User: The target is a BrxA/BrxB family bacilliredoxin from Rhodohalobacter, possibly a single domain of it.

Target sequence: MQFGFGVGPDTSWMRKELTDIGVEELKTPEDVDRAMKEYNNGTMLMAINSVCGCAAGNARPGLGIALENVEEKPDHLVTVFAGQDKEATARAREYFSEYPPSSPAFAFFVDGEIKAMIPRHRIEGRTKQEVAQDLEMVFEAFIKEKQQKD

Starting minibinder: MLSAAERRRRFRAFKRLMARFVERFRERGRSRAAIARLLDFFLDNGRPRFRRHVDSEAALEELFRELEREAEALLRQ

Folding the sequences together gives this model.
């Protein structure tokens, strides 16, 4: 076990599990505002990351499975880390304030508007395959086929 | 708080969205079970979005009872 100056217990592997599959970390409120502004044309999935066991066992692996399975992915993948990057998380939740706070969770946006939430109660007590199924369903419902760009 | 007319418009839009997604899944050959999961998710997801637009829990329950009937009808098609 290693402790660095100004760093609490190591959560870097929890972040790495998302960044390794192409998810961009939003660590500050300014990062969140920038993402919401820059990614407001098309689709964006935001993972609300967490240190809890159901994030490790179900949410993060479930996202990995969903991204492997689908033909059409969200245009942008981002994450805020609940309980770790508290200010970023609080700012993100202002963009989907009609949903109660939840972590782990996924928030799905189309053209900068919140369209769906996969909250903790659909993650905890479920398998990673069942979480992937919900994600795939959201993607299929809201993401346009690439041929429609023509 | 939305006006009664605005709440009715959002309610109709939600029903149309459910129907559209069911049709899309059917066109892609998704099973009845997959469509049932879609409708269950959509209802679960919609409840907090409507809560702030109604005056009471009873009003919310009445609204969602109608949406559940709509989902059942869509599934039976």
């Amino acid at each position: 076990m290693q402790f660095g100056f100004g760093v609490g217990p190591d959560t870097s592997w929890m972040r790495k599990e998302l960044t390794d599959i192409g998810v961009e970390e939003l660590k500050t409120p300014e990062d969140v505002d920038r993402a919401m502004k820059e990614y407001n044309n098309g689709t964006m999935l935001m993972a609300i990351n967490s240190v809890c066991g159901c994030a490790a066992g179900n949410a993060r692996p479930g996202l990995g499975i969903a991204l492997e399975n689908v033909e059409e992915k969200p245009d942008h993948l981002v994450t805020v880390f609940a309980g770790q990057d508290k200010e970023a998380t609080a700012r993100a939740r202002e963009y989907f304030s009609e949903y109660p706070p939840s972590s782990p969770a996924f928030a799905f946006f189309v053209d900068g508007e919140i369209k769906a939430m996969i909250p903790r109660h659909r993650i905890e007590g479920r398998t990673k395959q069942e979480v992937a199924q919900d994600l795939e369903m959201v993607f299929e419902a809201f993401i346009k086929e690439k041929q429609q760009k023509d | 708080m939305l006006s009664a007319a605005e709440r009715r418009r959002r309610f109709r839009a939600f029903k149309r969205l459910m129907a559209r997604f069911v049709e899309r899944f059917r066109e892609r050959g998704r099973s009845r079970a997959a469509i049932a999961r879609l409708l269950d998710f959509f209802l679960d997801n919609g409840r907090p979005r409507f809560r702030r637009h109604v005056d009471s829990e009873a009003a919310l329950e009445e609204l969602f009872r109608e949406l559940e009937r709509e989902a059942e009808a869509l599934l039976r098609q």

Where is the site?

Expert: It spans the target's helix from Gln133 to Phe142, the strand from Lys115 to Ile118, and loops carrying Tyr99, Pro100, His121, Arg122 and Glu145. The binder has 77 residues, so every higher number here belongs to the target. All structures and binding effects are computed, not measured.

User: Would F21L, R30K and L38R together be worth keeping?

Expert: No, predicted binding declines. In the binder's first helix, Leu21 keeps the target's Ala141 but loses Phe142. Lys30, in the loop, drops the salt bridge to Glu140. In the second helix, Arg38 still touches Met137 but puts a charge beside that nonpolar side chain. Their effects cannot be separated, and the start remains the baseline.

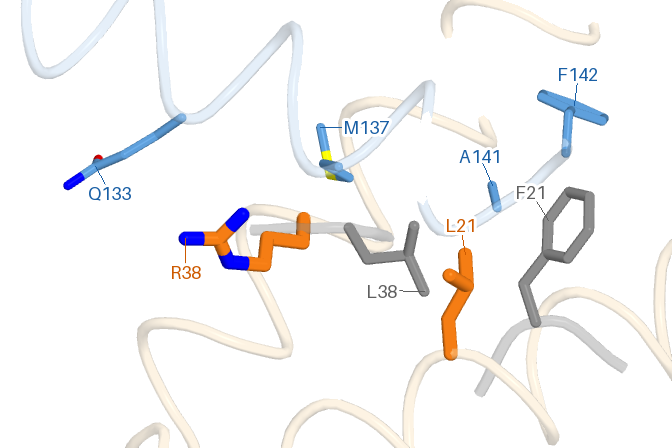
F21L and L38R near the target's Met137, Ala141 and Phe142, with old side chains gray, new ones orange and target residues blue. Each close-up shows one of several predicted models, with close polar atoms joined by dashes; only those that persist from model to model count as bonds in the text.

User: Is the P48Q, R49I, H53L mutant predicted to bind more strongly?

Expert: Yes, it appears stronger and becomes the baseline. Gln48 trades Pro100 for Met117 and Pro119 while staying against Tyr99. Ile49 also keeps Tyr99, giving up arginine's salt bridge to Glu98 and its backbone hydrogen bonds. Position 53 has no steady contact either way. Removing a proline may help the second helix, but no mutation is isolated.

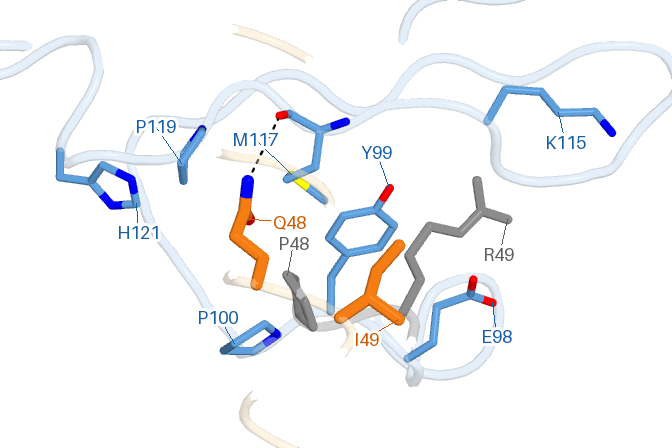
P48Q and R49I with the target's Glu98, Tyr99, Pro100, Met117 and Pro119.

User: Explain what R20H, F21M, F41D and D44N do to binding.

Expert: They severely impair predicted binding, leaving no reliable placement for the binder. In the baseline, Arg20 pairs with Glu145, Phe21 covers Ala141 and Phe142, and Asp44 hydrogen-bonds to His121. Phe41 lies among Ile118, Met137 and Val138, nonpolar surroundings that probably suit aspartate poorly.

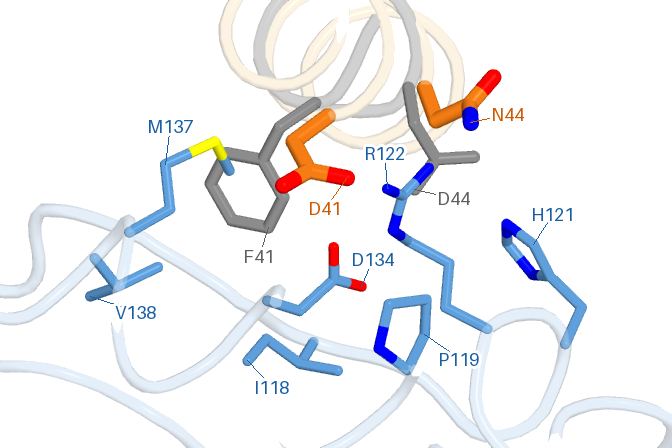
F41D and D44N laid onto the baseline's pose, near the target's Ile118, His121, Met137 and Val138.

User: What consequence do R20H, F21R, R37M and D40Y have?

Expert: Predicted binding becomes much weaker. His20 loses the salt bridge to Glu145, and Tyr40 the one to Arg122. Arg21 picks up Glu145 but sets a charge beside Phe142, while Met37 settles against Met137. The new contacts apparently cannot offset the losses.

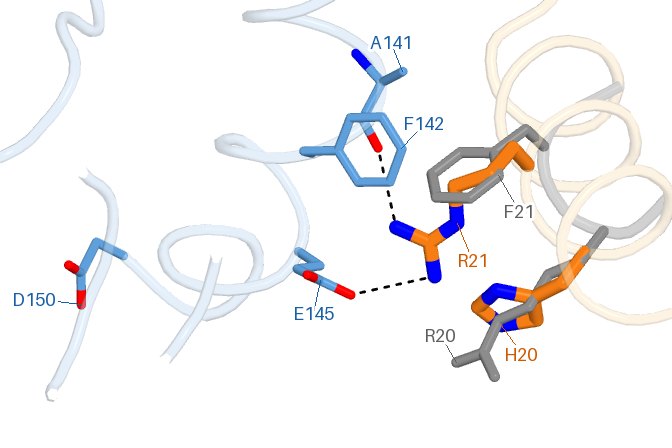
F21R and R20H with the target's Ala141, Phe142 and Glu145.

User: Rate R20H, R24I and R30P as positive, negative or null for affinity.

Expert: Strongly negative, by prediction. The binder's Arg20 and Arg24 form salt bridges with Glu145, and Arg30 with Glu140. His20 manages a hydrogen bond, Ile24 only grazes Glu145, and Pro30 loses contact. Removing so much positive charge from beside these glutamates is a plausible cause.

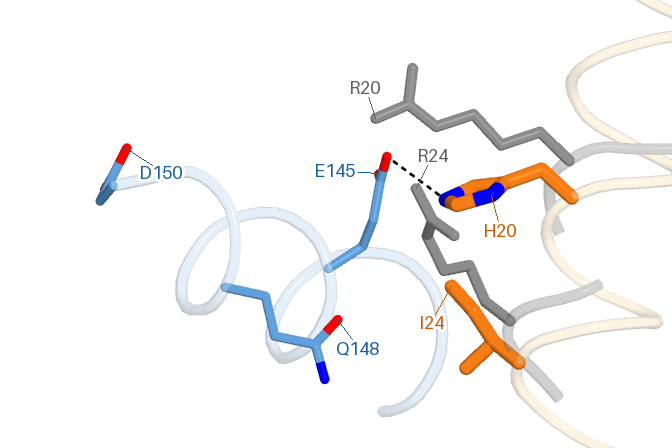
R24I and R20H with the target's Glu145, Gln148 and Asp150.

User: If L38M, N45Y and I49M were adopted, would they help?

Expert: No, predicted binding collapses, with no dependable arrangement of the complex. The baseline's Leu38 rests on Met137 and Ile49 on Tyr99. Asn45 hydrogen-bonds to Tyr99 and the Met117 backbone, a role that bulky tyrosine may be unable to fill.

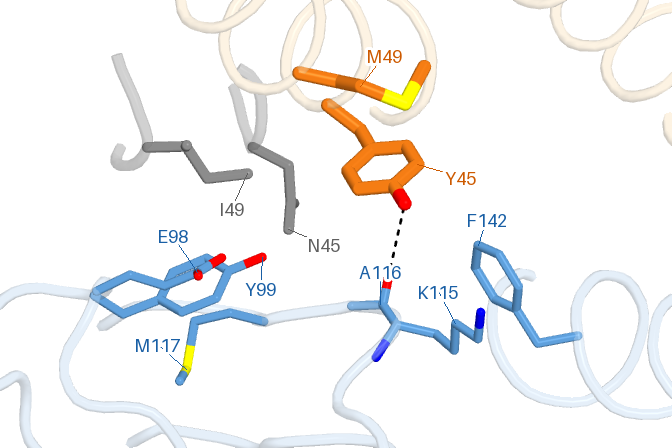
N45Y and I49M near the target's Tyr99, Ala116 and Met117.

User: Does N45V alone give stronger predicted binding?

Expert: No, it appears far weaker, again without a trustworthy pose. Valine is close to asparagine in size, but its side chain cannot hydrogen-bond to Tyr99 or the Met117 backbone. This single mutation suggests that the amide anchors the second helix.

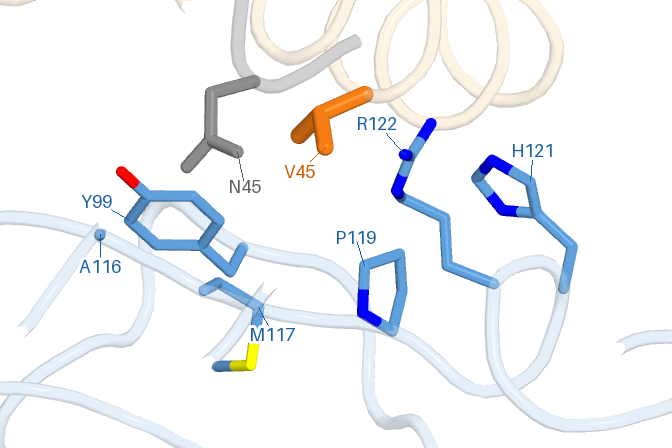
N45V near the target's Tyr99, Ala116 and Met117.

User: What does F21L do by itself?

Expert: It enhances predicted binding and joins the baseline. Leucine keeps Ala141 and Phe142, letting go of Glu145, and the binder's Arg24 now packs against Ala141 and bonds to its backbone. A smaller nonpolar group may seat the helix better. The first mutant's decline therefore probably reflects its other mutations or its different background.

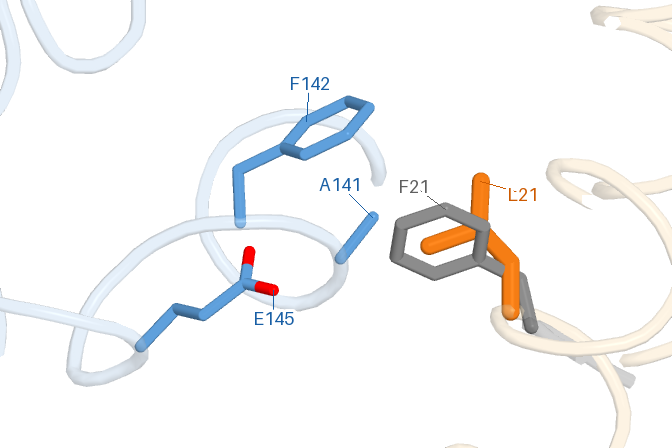
F21L with the target's Ala141, Phe142 and Glu145.

User: What consequence does Q48M have?

Expert: Essentially none is predicted, so Gln48 stays. Methionine keeps Tyr99, Pro100 and Pro119 and exchanges His121 for Met117, while the binder's Asp44 gains a salt bridge to Arg122. Either long, flexible side chain seems able to lie across these rings.

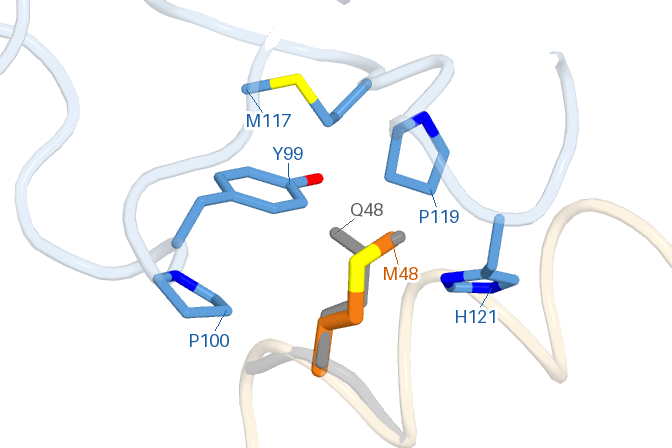
Q48M with the target's Tyr99, Pro100, Met117, Pro119 and His121.

User: How does F41V rate for affinity?

Expert: Negative, according to the prediction. Phenylalanine reaches Ala116, Ile118, Arg122, Asp134, Met137 and Val138, bridging the target's strand and helix. Valine touches only Asp134. Being nonpolar is apparently insufficient here without the bulk to fill the space.

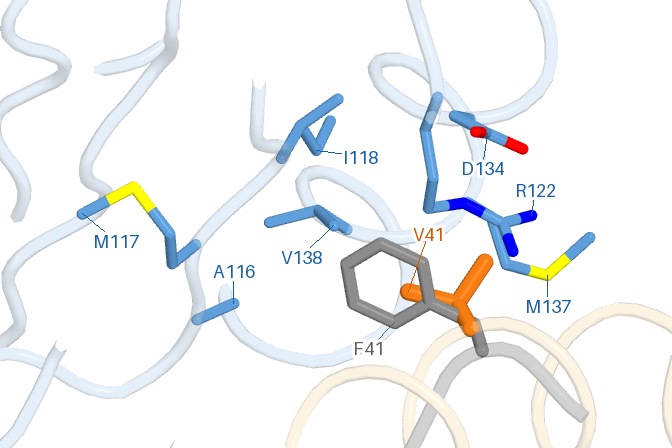
F41V with the target's Ala116, Ile118, Asp134, Met137 and Val138.

User: Would F25A be worth keeping?

Expert: No, computed binding declines. Phe25 lies over Met137, Glu140 and Ala141 on the target's helix, and alanine is too short to reach them. The neighboring Arg24 also stops packing against Ala141, suggesting that the ring supports this stretch of the interface.

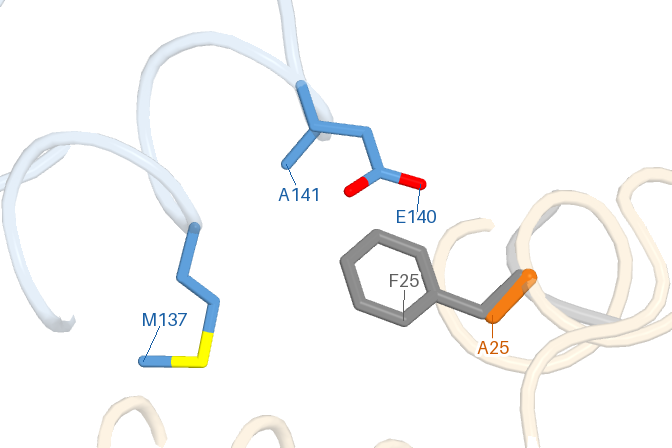
F25A with the target's Met137, Glu140 and Ala141.

User: Is the F25M, L38M, D44N mutant expected to bind more strongly?

Expert: No, it appears far weaker and finds no convincing pose. The mutations look mild, but they alter both Phe25 and Leu38 against Met137 and neutralize Asp44 beside His121. L38M and D44N each occur in earlier heavy losses, though never alone, so the cause stays open.

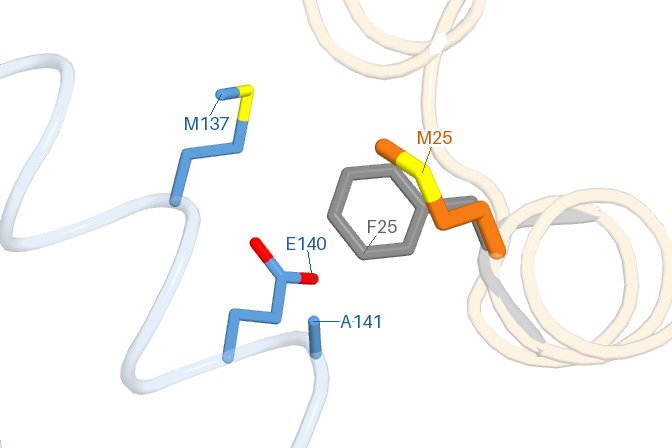
F25M laid onto the baseline's pose, with the target's Met137, Glu140 and Ala141.

User: Explain the effect of L21F, R30L and F41Q.

Expert: They greatly impair predicted binding, and the binder's position becomes uncertain. L21F undoes an earlier gain, R30L removes a charge that pairs with Glu140, and F41Q puts a polar amide where the ring meets Ile118 and Val138. Each could contribute.

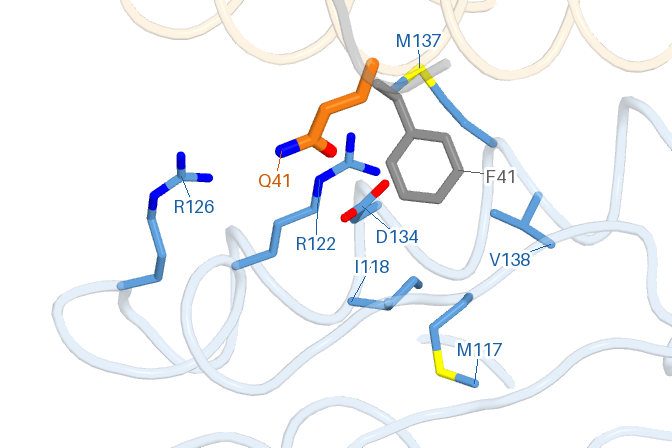
F41Q near the target's Ile118, Met137 and Val138.

User: What follows from R30P, I49V and R52Q?

Expert: Modelled binding becomes much weaker. Pro30 loses Glu140, while Val49 keeps Tyr99. Arg52 lies against Tyr99 and Pro100 and bonds to the Tyr99 backbone, whereas Gln52 touches Glu98 and Pro100 without that bond. Losing arginines at opposite ends of the site may loosen the whole fit.

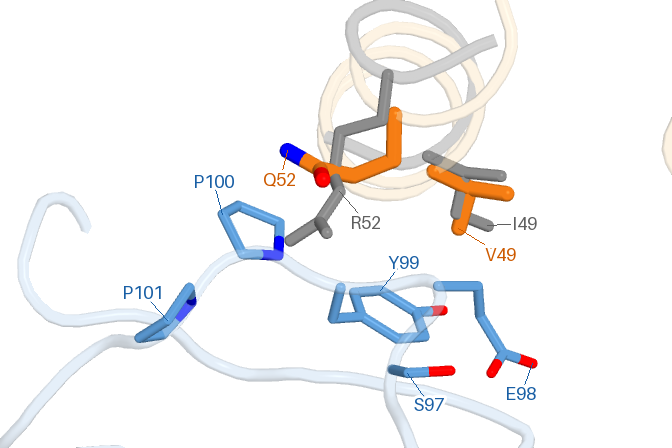
R52Q and I49V with the target's Glu98, Tyr99 and Pro100.

User: Rate F25K, R37T and R52L for affinity.

Expert: Negative, the prediction indicates. Lys25 forms a salt bridge with Glu140 but abandons Met137 and Ala141. Thr37, like the arginine before it, only skims the target. Leu52 packs along Glu98, Tyr99 and Pro100 but cannot bond to their backbone. The new charge pair apparently does not repay these losses.

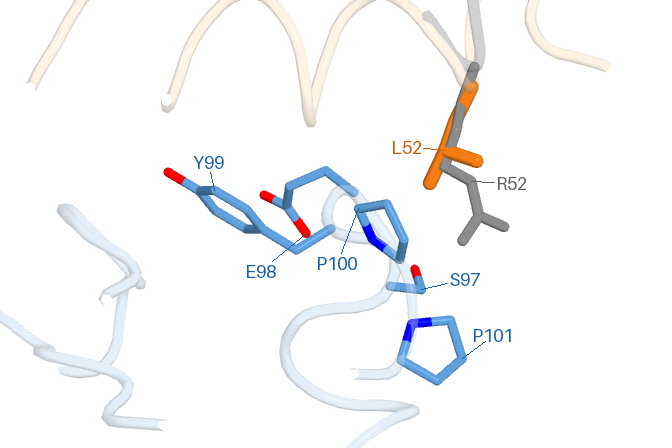
R52L with the target's Glu98, Tyr99 and Pro100.

User: Would adopting F25K, R28N, Q48R and R52Q help?

Expert: No, predicted binding falls sharply. Lys25 again pairs with Glu140, but Asn28 loses arginine's salt bridge to it. Arg48 hydrogen-bonds to His121 while leaving Tyr99 and Pro100, and Gln52 retains only Pro100. Reduced cover over both Tyr99 and the target's helix may explain the drop.

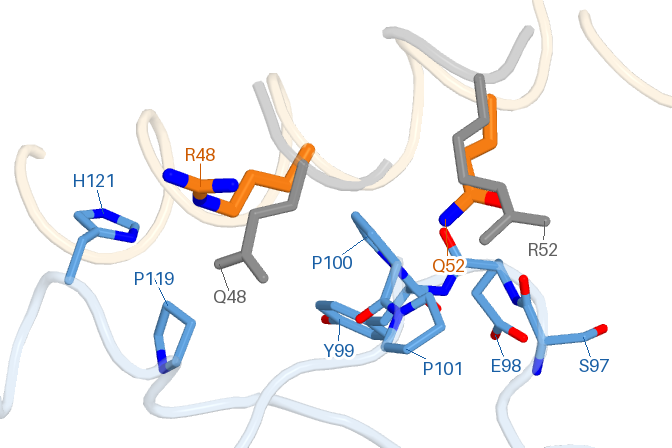
Q48R and R52Q with the target's Tyr99, Pro100, Pro119 and His121.

User: Is the L17A, R24M, N45P mutant predicted to bind more strongly?

Expert: No, it appears far weaker. Ala17 loses a faint contact with Phe142. Met24 packs against Ala141, Lys144 and Glu145 but lacks arginine's bond to the Ala141 backbone. Pro45 forfeits the hydrogen bonds to Tyr99 and Met117 and may distort the helix, making it the leading suspect given N45V.

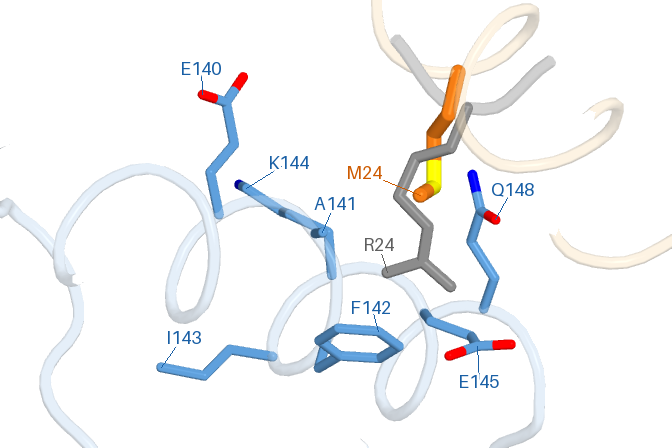
R24M with the target's Ala141, Lys144 and Glu145.

User: What does R37V do to binding?

Expert: It leaves predicted binding about unchanged and is not carried forward. Arg37 only brushes Gln133 and Met137, and valine brushes just Met137. This peripheral position seems to have little to lose.

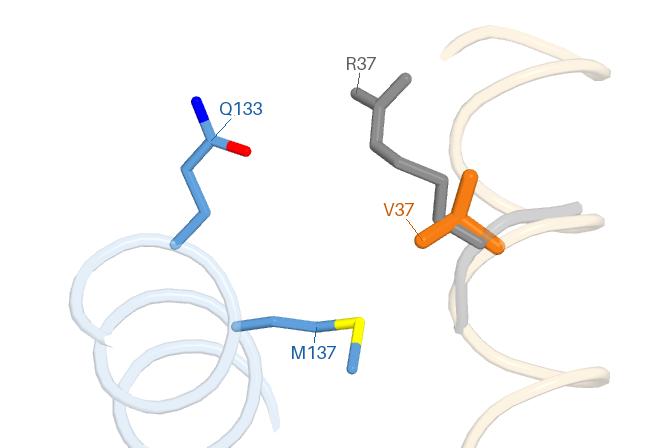
R37V with the target's Gln133 and Met137.

User: What consequence do R7Y, R16E, D40E and Q48M have?

Expert: Predicted binding becomes stronger, and all four are kept. Positions 7 and 16 have no steady target contact before or after. Glu40 preserves the salt bridge to Arg122, which the binder's Asp44 now shares. Met48 touches the same residues as glutamine. Since Q48M alone is neutral, the gain probably involves the other mutations, but the contacts do not clearly explain it.

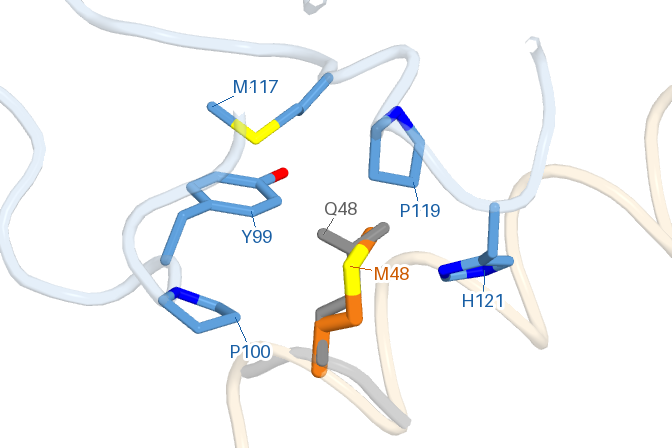
Q48M with the target's Tyr99, Pro100, Pro119 and His121.

User: Which design is best overall?

Expert: That last mutant, with a confidently modelled interface and far better predicted binding than the start. It carries R7Y, R16E, F21L, D40E, P48M, R49I and H53L.

Final sequence: MLSAAEYRRRFRAFKELMARLVERFRERGRSRAAIARLLEFFLDNGRMIFRRLVDSEAALEELFRELEREAEALLRQ

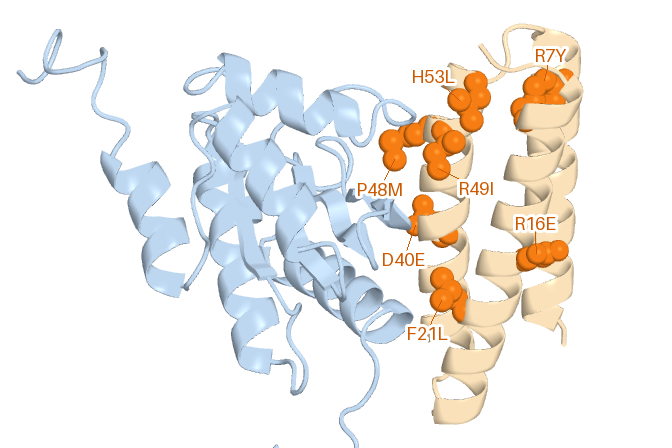
The final complex, with the target pale blue, the binder pale orange and side chains that differ from the start as orange spheres.

User: What does this target want from a binder?

Expert: The predictions favor a nonpolar center with polar anchors. Single mutations support large rings at the binder's Phe41, between the target's strand and helix, and Phe25, over Met137 and Ala141. They also favor Asn45, bonding to Tyr99 and the Met117 backbone, and leucine over phenylalanine at 21.

Evidence from combined mutations is less certain. It favors arginines at 24, 28 and 30 near Glu140 and Glu145, acidic residues at 40 and 44 facing His121 and Arg122, Leu38 against Met137, and Ile49 and Arg52 along Tyr99. Position 48 accepts glutamine or methionine, and 37 tolerates valine.

The predictions argue against shrinking either ring or making it polar, replacing Asn45, and stripping away the charges around the rim.